The target is a tail fiber assembly protein from Aeromonas.

Target sequence: MTDNILHVTAPEWADPEHTAINLTVQFANQAEPVPFAATQSDPEPYGVELFVRARFGEYGEVAPYQAPPTPIPTEEEQQRELARRLQLAGDAIAPLGDAELLGILTPAETSRLAALRLYRVTLSRLPDTPGWPTTVDWPELPI

Starting minibinder sequence: QDLFEFLLELSGGNYDAFIRLLLFFYDYARDAGGDDGFSPEIRAYFREVFDEYLRLYREHEAARRARRAR

Folding the sequences together gives this model.
């Protein structure tokens, strides 16, 4: 494999600790150049050679590491988060609702129950807002 | 000064140790001179040391493969 490396381009650090270099490698036995992540710990000698030569600047200066972009939330992810928040709200509301039925709510509990019910209604309407599912204005859970 | 002989002796002839030491001293020299001050002559010297060791390693591997192919 190593004697089949025709040329190497586009070196770029793969991590902020500089332990690996991403390269584009043209092998003689392949029609297309392929991506290759070179490290000094590669079990194959040619992988270590690529890393060393890249470190020494043979393929040009190694481009700085670029952190991956932040993922955009999917509909499925946002529905799961919504369900989680609705469940927590329901769990908090249930004993306060019991206290309401029994007529034993404290003034602080009355305020908290009202806030939790508003919070739950606000959550239930989030899928109908213009930003759903990518830009969601999540309400804060009431204390 | 013969960096090849120094590294070969320090590594005990072990390929992995040689490479680790070579990269260590390259990084040290680069950091000592700063990125903008690291001369092309020093880079070329380190490449020459690596190329010399690679020739030795490839000769060893070719001999080993020829023995196994029999």
């Amino acid at each position: 494999m190593t004697d089949n490396i025709l040329h190497v381009t586009a070196p770029e650090w793969a991590d902020p600790e500089h332990t690996a270099i991403n390269l584009t490698v043209q092998f003689a036995n392949q029609a297309e150049p392929v991506p290759f992540a070179a490290t000094q710990s590669d079990p194959e000698p040619y992988g270590v050679e690529l890393f060393v030569r890249a470190r020494f600047g043979e393929y040009g200066e190694v481009a700085p590491y670029q952190a991956p972009p932040t993922p955009i939330p999917t509909e499925e992810e946002q529905q799961r988060e919504l369900a989680r928040r609705l469940q927590l709200a329901g769990d908090a509301i249930a004993p306060l609702g019991d206290a309401e039925l029994l007529g034993i709510l404290t003034p602080a509990e009355t305020s908290r129950l009202a806030a939790l019910r508003l919070y739950r209604v606000t959550l239930s309407r989030l899928p109908d807002t213009p930003g759903w599912p990518t830009t969601v204005d999540w309400p804060e859970l009431p204390i | 000064q013969d960096l090849f002989e120094f590294l070969l002796e320090l590594s005990g002839g072990n390929y992995d140790a040689f490479i680790r030491l070579l990269l260590f001293f390259y990084d040290y020299a680069r950091d000592a001179g700063g990125d903008d001050g690291f001369s092309p002559e020093i880079r070329a010297y380190f490449r020459e040391v690596f190329d010399e060791y690679l020739r030795l390693y490839r000769e060893h591997e070719a001999a080993r493969r020829a023995r196994r192919a029999r």

Every structure and every verdict on binding here comes from computation, not from experiment.

What does I19V do in the binder's second helix? It is computed to be favorable. The starting design has no reliable placement on the target, whereas the variant settles with V19 against target V48. The shorter side chain may simply fit better there. This variant becomes the parent, the design on which further mutations are made.

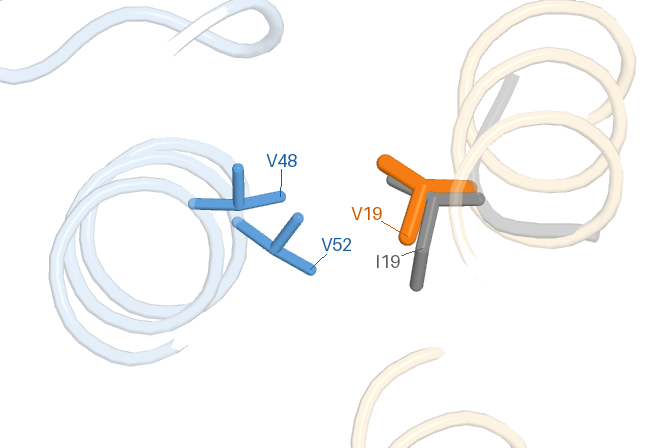
I19V beside target V48 and V52, with the old side chain gray, the new one orange and target residues blue. Only one of the repeated predictions is pictured each time, with dashes for its possible hydrogen bonds; the text goes by what most predictions agree on, which may be fewer bonds.

How does Y26Q, farther along that helix, compare? It scores far below the parent and is dropped. Y26 lies against target R55 and F56, and with glutamine the binder has no dependable pose. A small amide probably cannot replace the ring's broad packing surface.

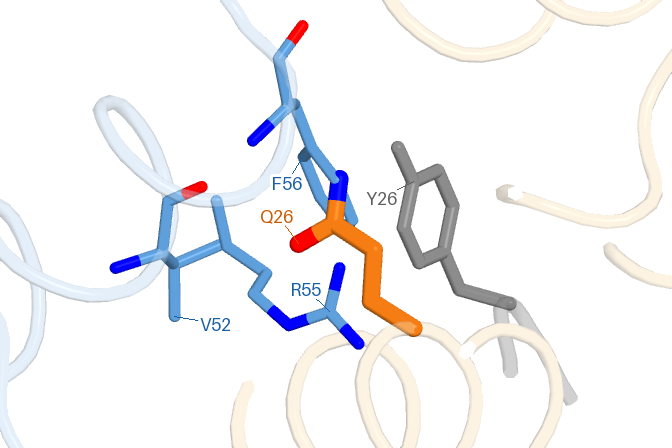
Y26Q laid onto the parent's pose, with target V52, R55 and F56.

What comes of L23K+D27E+R43A? The step is computed to be strongly unfavorable, so the parent stays. L23 nestles among target Q40, F51, R55 and F56, while D27 and R43 form salt bridges with target R55 and E61, respectively. The variant cannot be placed confidently. A lysine beside aromatic rings and an arginine is a plausible cause, though the mutations are not tested separately.

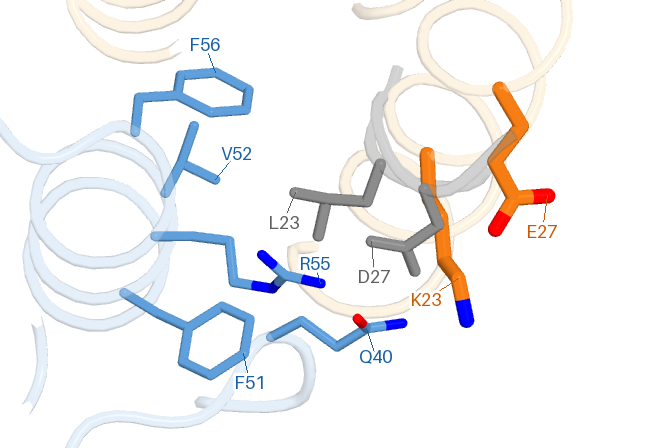
L23K+D27E laid onto the parent's pose, near target Q40, F51, R55 and F56.

Where does R30T+F46G+F50Q land? It scores far below the parent and is discarded. In the third helix, F46 rests on target F56 and F50 on target E49 and V52. Removing both rings likely costs more than is gained by taking R30's positive charge away from target R55, and no convincing complex remains.

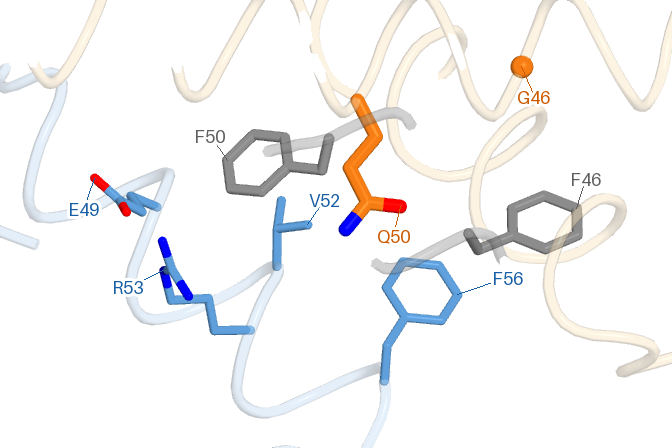
F46G+F50Q with target E49, V52, R53 and F56.

How does D16P+R20E+R43K fare? It scores above the parent and replaces it. Position 16 has no lasting target contact, and position 20 grazes target Q40 before and after. K43 gives up the salt bridge to target E61 and only brushes target F56. Elsewhere, V19 gains packing on target Q40 and V52, and F50 on target R53, so the benefit may come from a shift in seating.

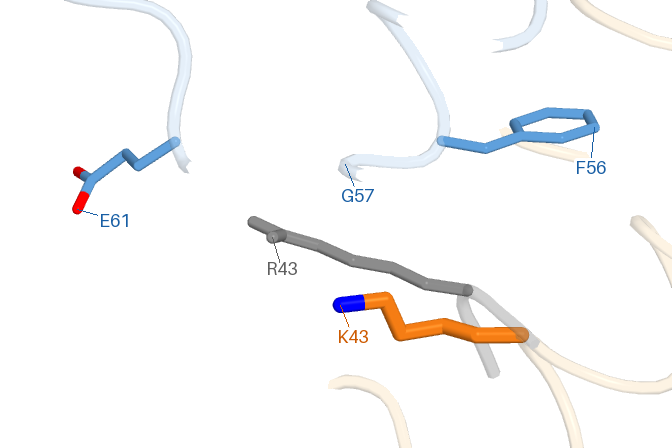
R43K with target F56, G57 and E61.

What follows from R47F+L54K in the third helix? The pair is computed to be unfavorable and is not kept. In the parent, R47 lies along target F56 and E58, and L54 against target E49. Lysine could in principle pair with that glutamate, but the variant's placement is too uncertain to show which mutation is responsible.

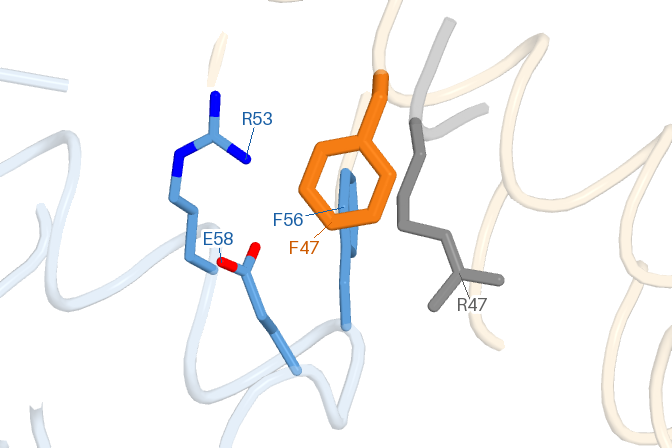
R47F with target R53, F56 and E58.

What is the effect of V19E+L23E? This step scores far below the parent, which stands. V19 meets target Q40, V48 and V52, and L23 reaches the rings of target F51 and F56. Burying carboxylates on this mostly nonpolar surface would strip them of water, which may explain why the binder loses its defined pose.

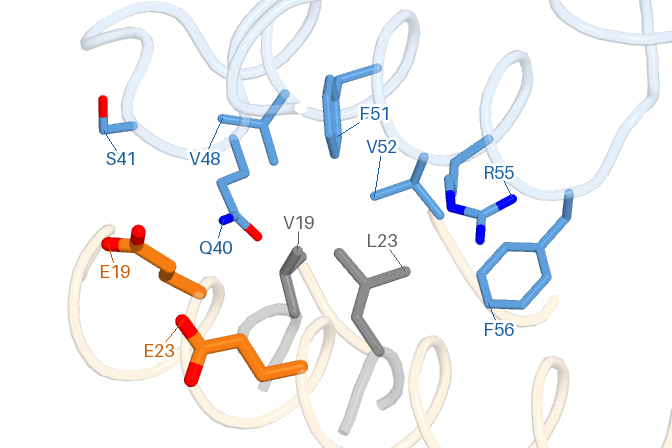
V19E+L23E facing target Q40, V48, F51, V52, R55 and F56.

How does L22F+D51G turn out? It is computed to be strongly unfavorable and is set aside. L22 touches target F56 and D51 pairs with target R53, but the variant docks without confidence. Crowding by the larger ring, loss of the salt bridge and glycine's tendency to loosen a helix could each contribute.

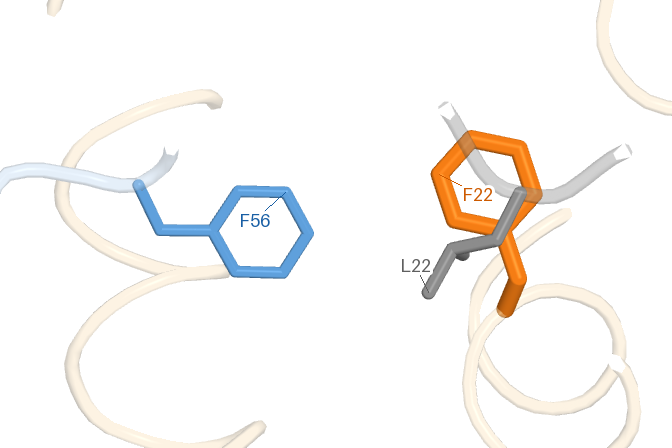
L22F laid onto the parent's pose, beside target F56.

What happens with L23A+R30L? The variant scores far below the parent and goes no further. Leucine at 30 removes a like charge near target R55, yet no reliable pose survives. Alanine is probably too short to fill L23's place among target Q40, F51, R55 and F56, suggesting that size matters here as well as nonpolar character.

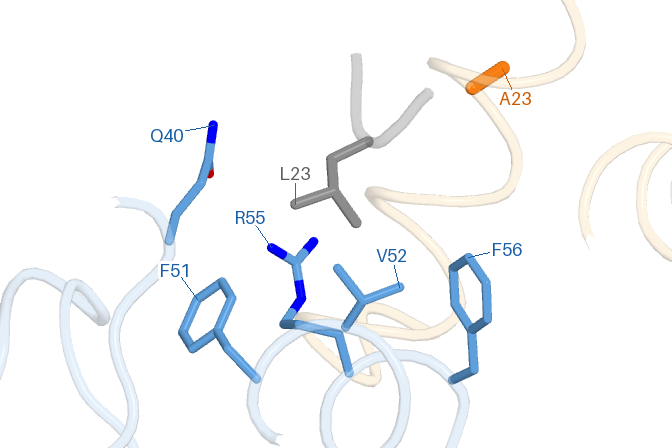
L23A laid onto the parent's pose, among target Q40, F51, R55 and F56.

What does Y28A+R30E+E52R bring? It is computed to be favorable and gives the new parent. E30 turns the like-charge encounter with target R55 into a salt bridge, while binder positions 28 and 52 make no steady contact. Y26 regains packing on target R55, and R47 adds a hydrogen bond to the backbone of target F56, although V19 loses target Q40 and V52. The charge reversal is an appealing explanation, but it is not isolated.

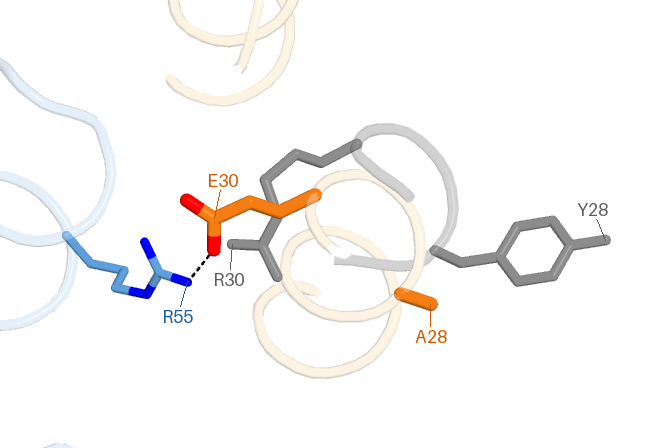
Y28A+R30E with target R55.

How does Y26D+Y57V compare? It scores far below the parent and is rejected. Y26 covers target R55 and F56, whereas Y57 only skims target P45. Aspartate might be expected to attract that arginine, yet the binder no longer finds a clear seat. Together with Y26Q, this suggests that position 26 needs its ring.

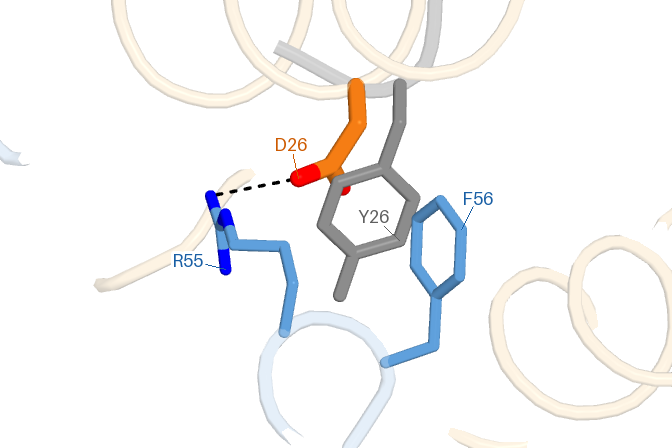
Y26D with target R55 and F56.

What results from K43R+F46L? The step is computed to be strongly unfavorable, leaving the parent in place. In this parent, K43 forms a salt bridge with target E61 and F46 presses on target F56; the variant has no trustworthy pose. Since arginine makes the same bridge in an earlier parent, suspicion falls on the loss of the ring at 46.

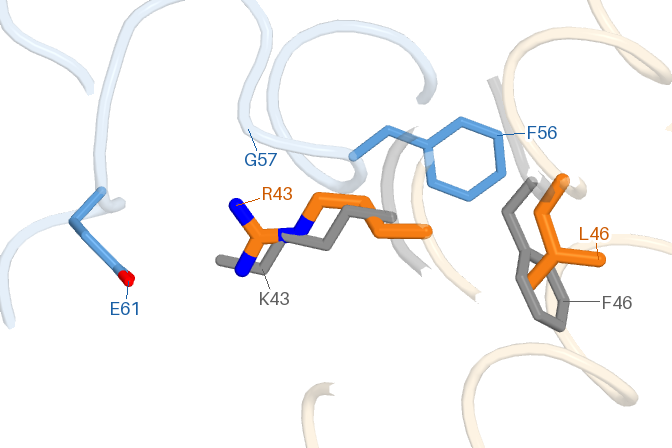
K43R+F46L with target F56, G57 and E61.

Where does Y15L+F46K stand? It scores far below the parent and is not carried forward. Y15 packs against target P45 and V48 and hydrogen-bonds to that proline's backbone, a bond leucine's side chain cannot make. Lysine at 46 replaces a ring next to target F56 with a charge. Either change could account for the variant's uncertain placement.

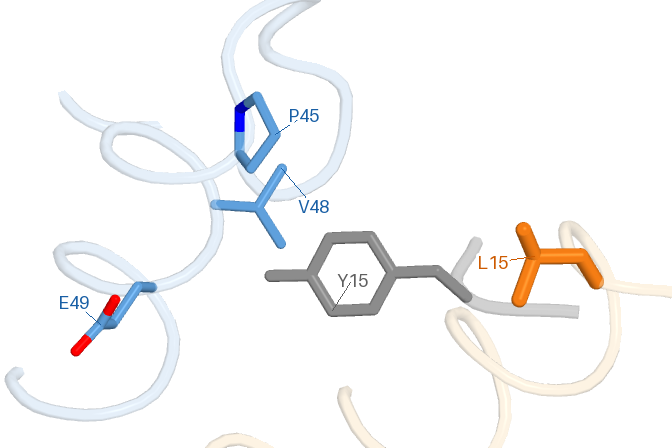
Y15L laid onto the parent's pose, with target P45, V48 and E49.

What does G33A+Y57W do? The pair scores above the parent and is adopted. Where tyrosine hardly reaches target P45, the larger tryptophan packs against it, a common pairing of aromatic and proline rings. Position 33 has no steady target contact either way, though alanine may help by firming up the second helix.

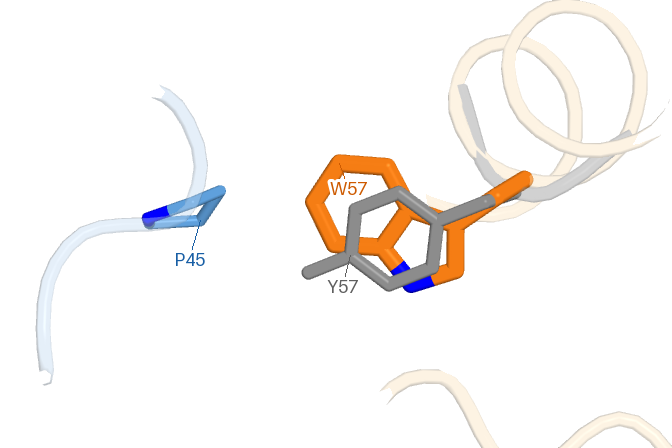
Y57W beside target P45.

How does E30W+K43Q+R47F fare? It is computed to be strongly unfavorable, and the parent is retained. The binder still docks, but without the salt bridges from E30 to target R55 and from K43 to target E61. F47 packs against target R53, F56 and E58, while Q43 takes over the hydrogen bond to the backbone of target F56. F50 and W57 pick up target V48, but Y15 loses both that contact and its bond to target P45. Added packing apparently does not repay the lost polar interactions.

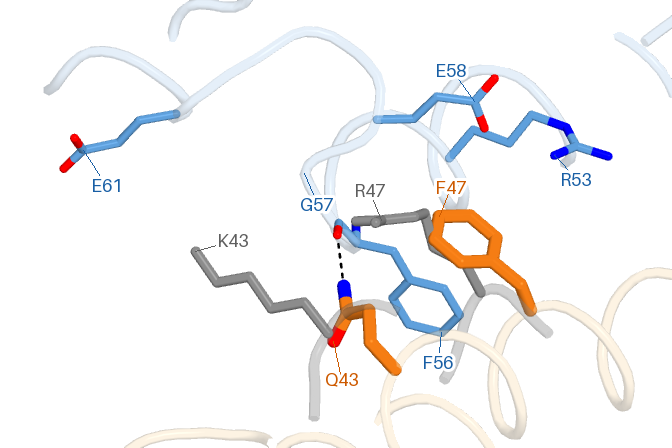
K43Q+R47F with target R53, F56, E58 and E61.

What comes of L23Y+R47L+R58E? This variant scores far below the parent and is dropped. Binder R58 hydrogen-bonds to target T2 and pairs with target E49, which glutamate would tend to repel, even if it suits nearby target R53. Leucine cannot keep R47's bond to the backbone of target F56, and tyrosine may overfill L23's site. With no dependable pose, these causes cannot be separated.

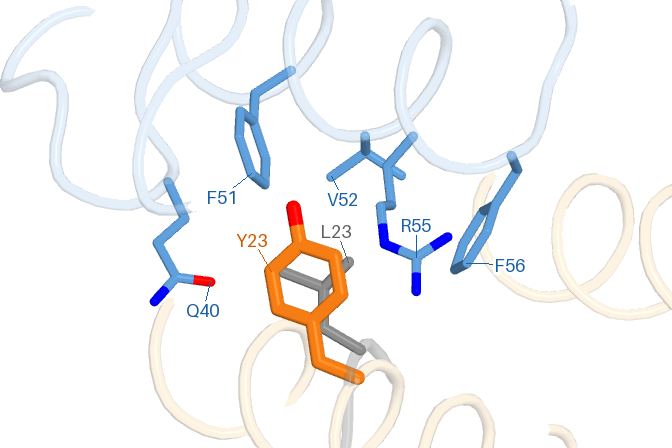
L23Y among target Q40, F51, R55 and F56.

What is the effect of F38L+K43V? It is computed to be favorable, and both mutations pass into the parent. Loop position 38 makes no lasting target contact, and V43 trades the salt bridge with target E61 for a light touch on target F56. Meanwhile V19 recovers target V52, and R47 gains a hydrogen bond to the backbone of target G57. The bridge seems dispensable, and the benefit may be indirect.

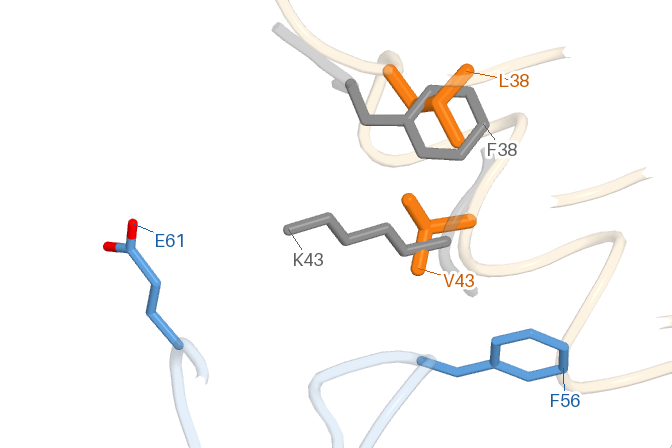
F38L+K43V with target F56 and E61.

How does D2S+F4Y, near the binder's N terminus, compare? It scores about level with the parent, which is kept. Neither position engages the target steadily before or after, which probably explains the indifference.

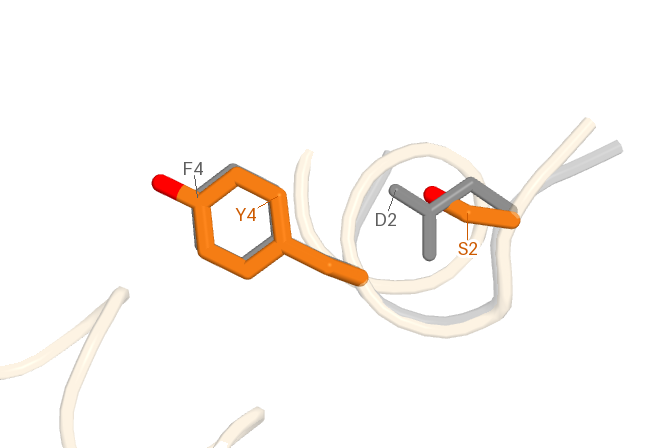
D2S+F4Y, with no target residue near enough to draw.

The best design overall scores far above the start and has a confidently predicted interface. It carries D16P+I19V+R20E+Y28A+R30E+G33A+F38L+R43V+E52R+Y57W.

Final sequence: QDLFEFLLELSGGNYPAFVELLLFFYDAAEDAAGDDGLSPEIVAYFREVFDRYLRLWREHEAARRARRAR

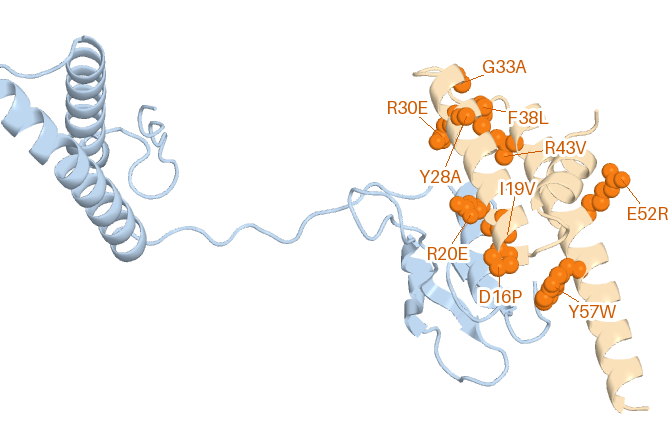
The final complex, with the target pale blue, the binder pale orange and side chains that differ from the start as orange spheres.

The predictions favor a binder whose second and third helices cover the target's nonpolar patch. L22, L23, Y26 and F46 surround target F56, with leucine apparently the size for position 23 and aromatic rings preferred at 26 and 46. A compact V19 meets target V48 and V52, F50 and L54 lie over target E49, and the rings of Y15 and W57 engage target P45.

Around this core, the predictions favor complementary charges: D27 and E30 for target R55, D51 for target R53, and R58 for target E49, with R47 bonding to the backbone of target F56 and G57. A salt bridge to target E61 appears optional. Although most of the evidence comes from combined mutations, it argues against putting charges at binder positions 19 or 23, shrinking the core rings, or exchanging R47 for a nonpolar side chain.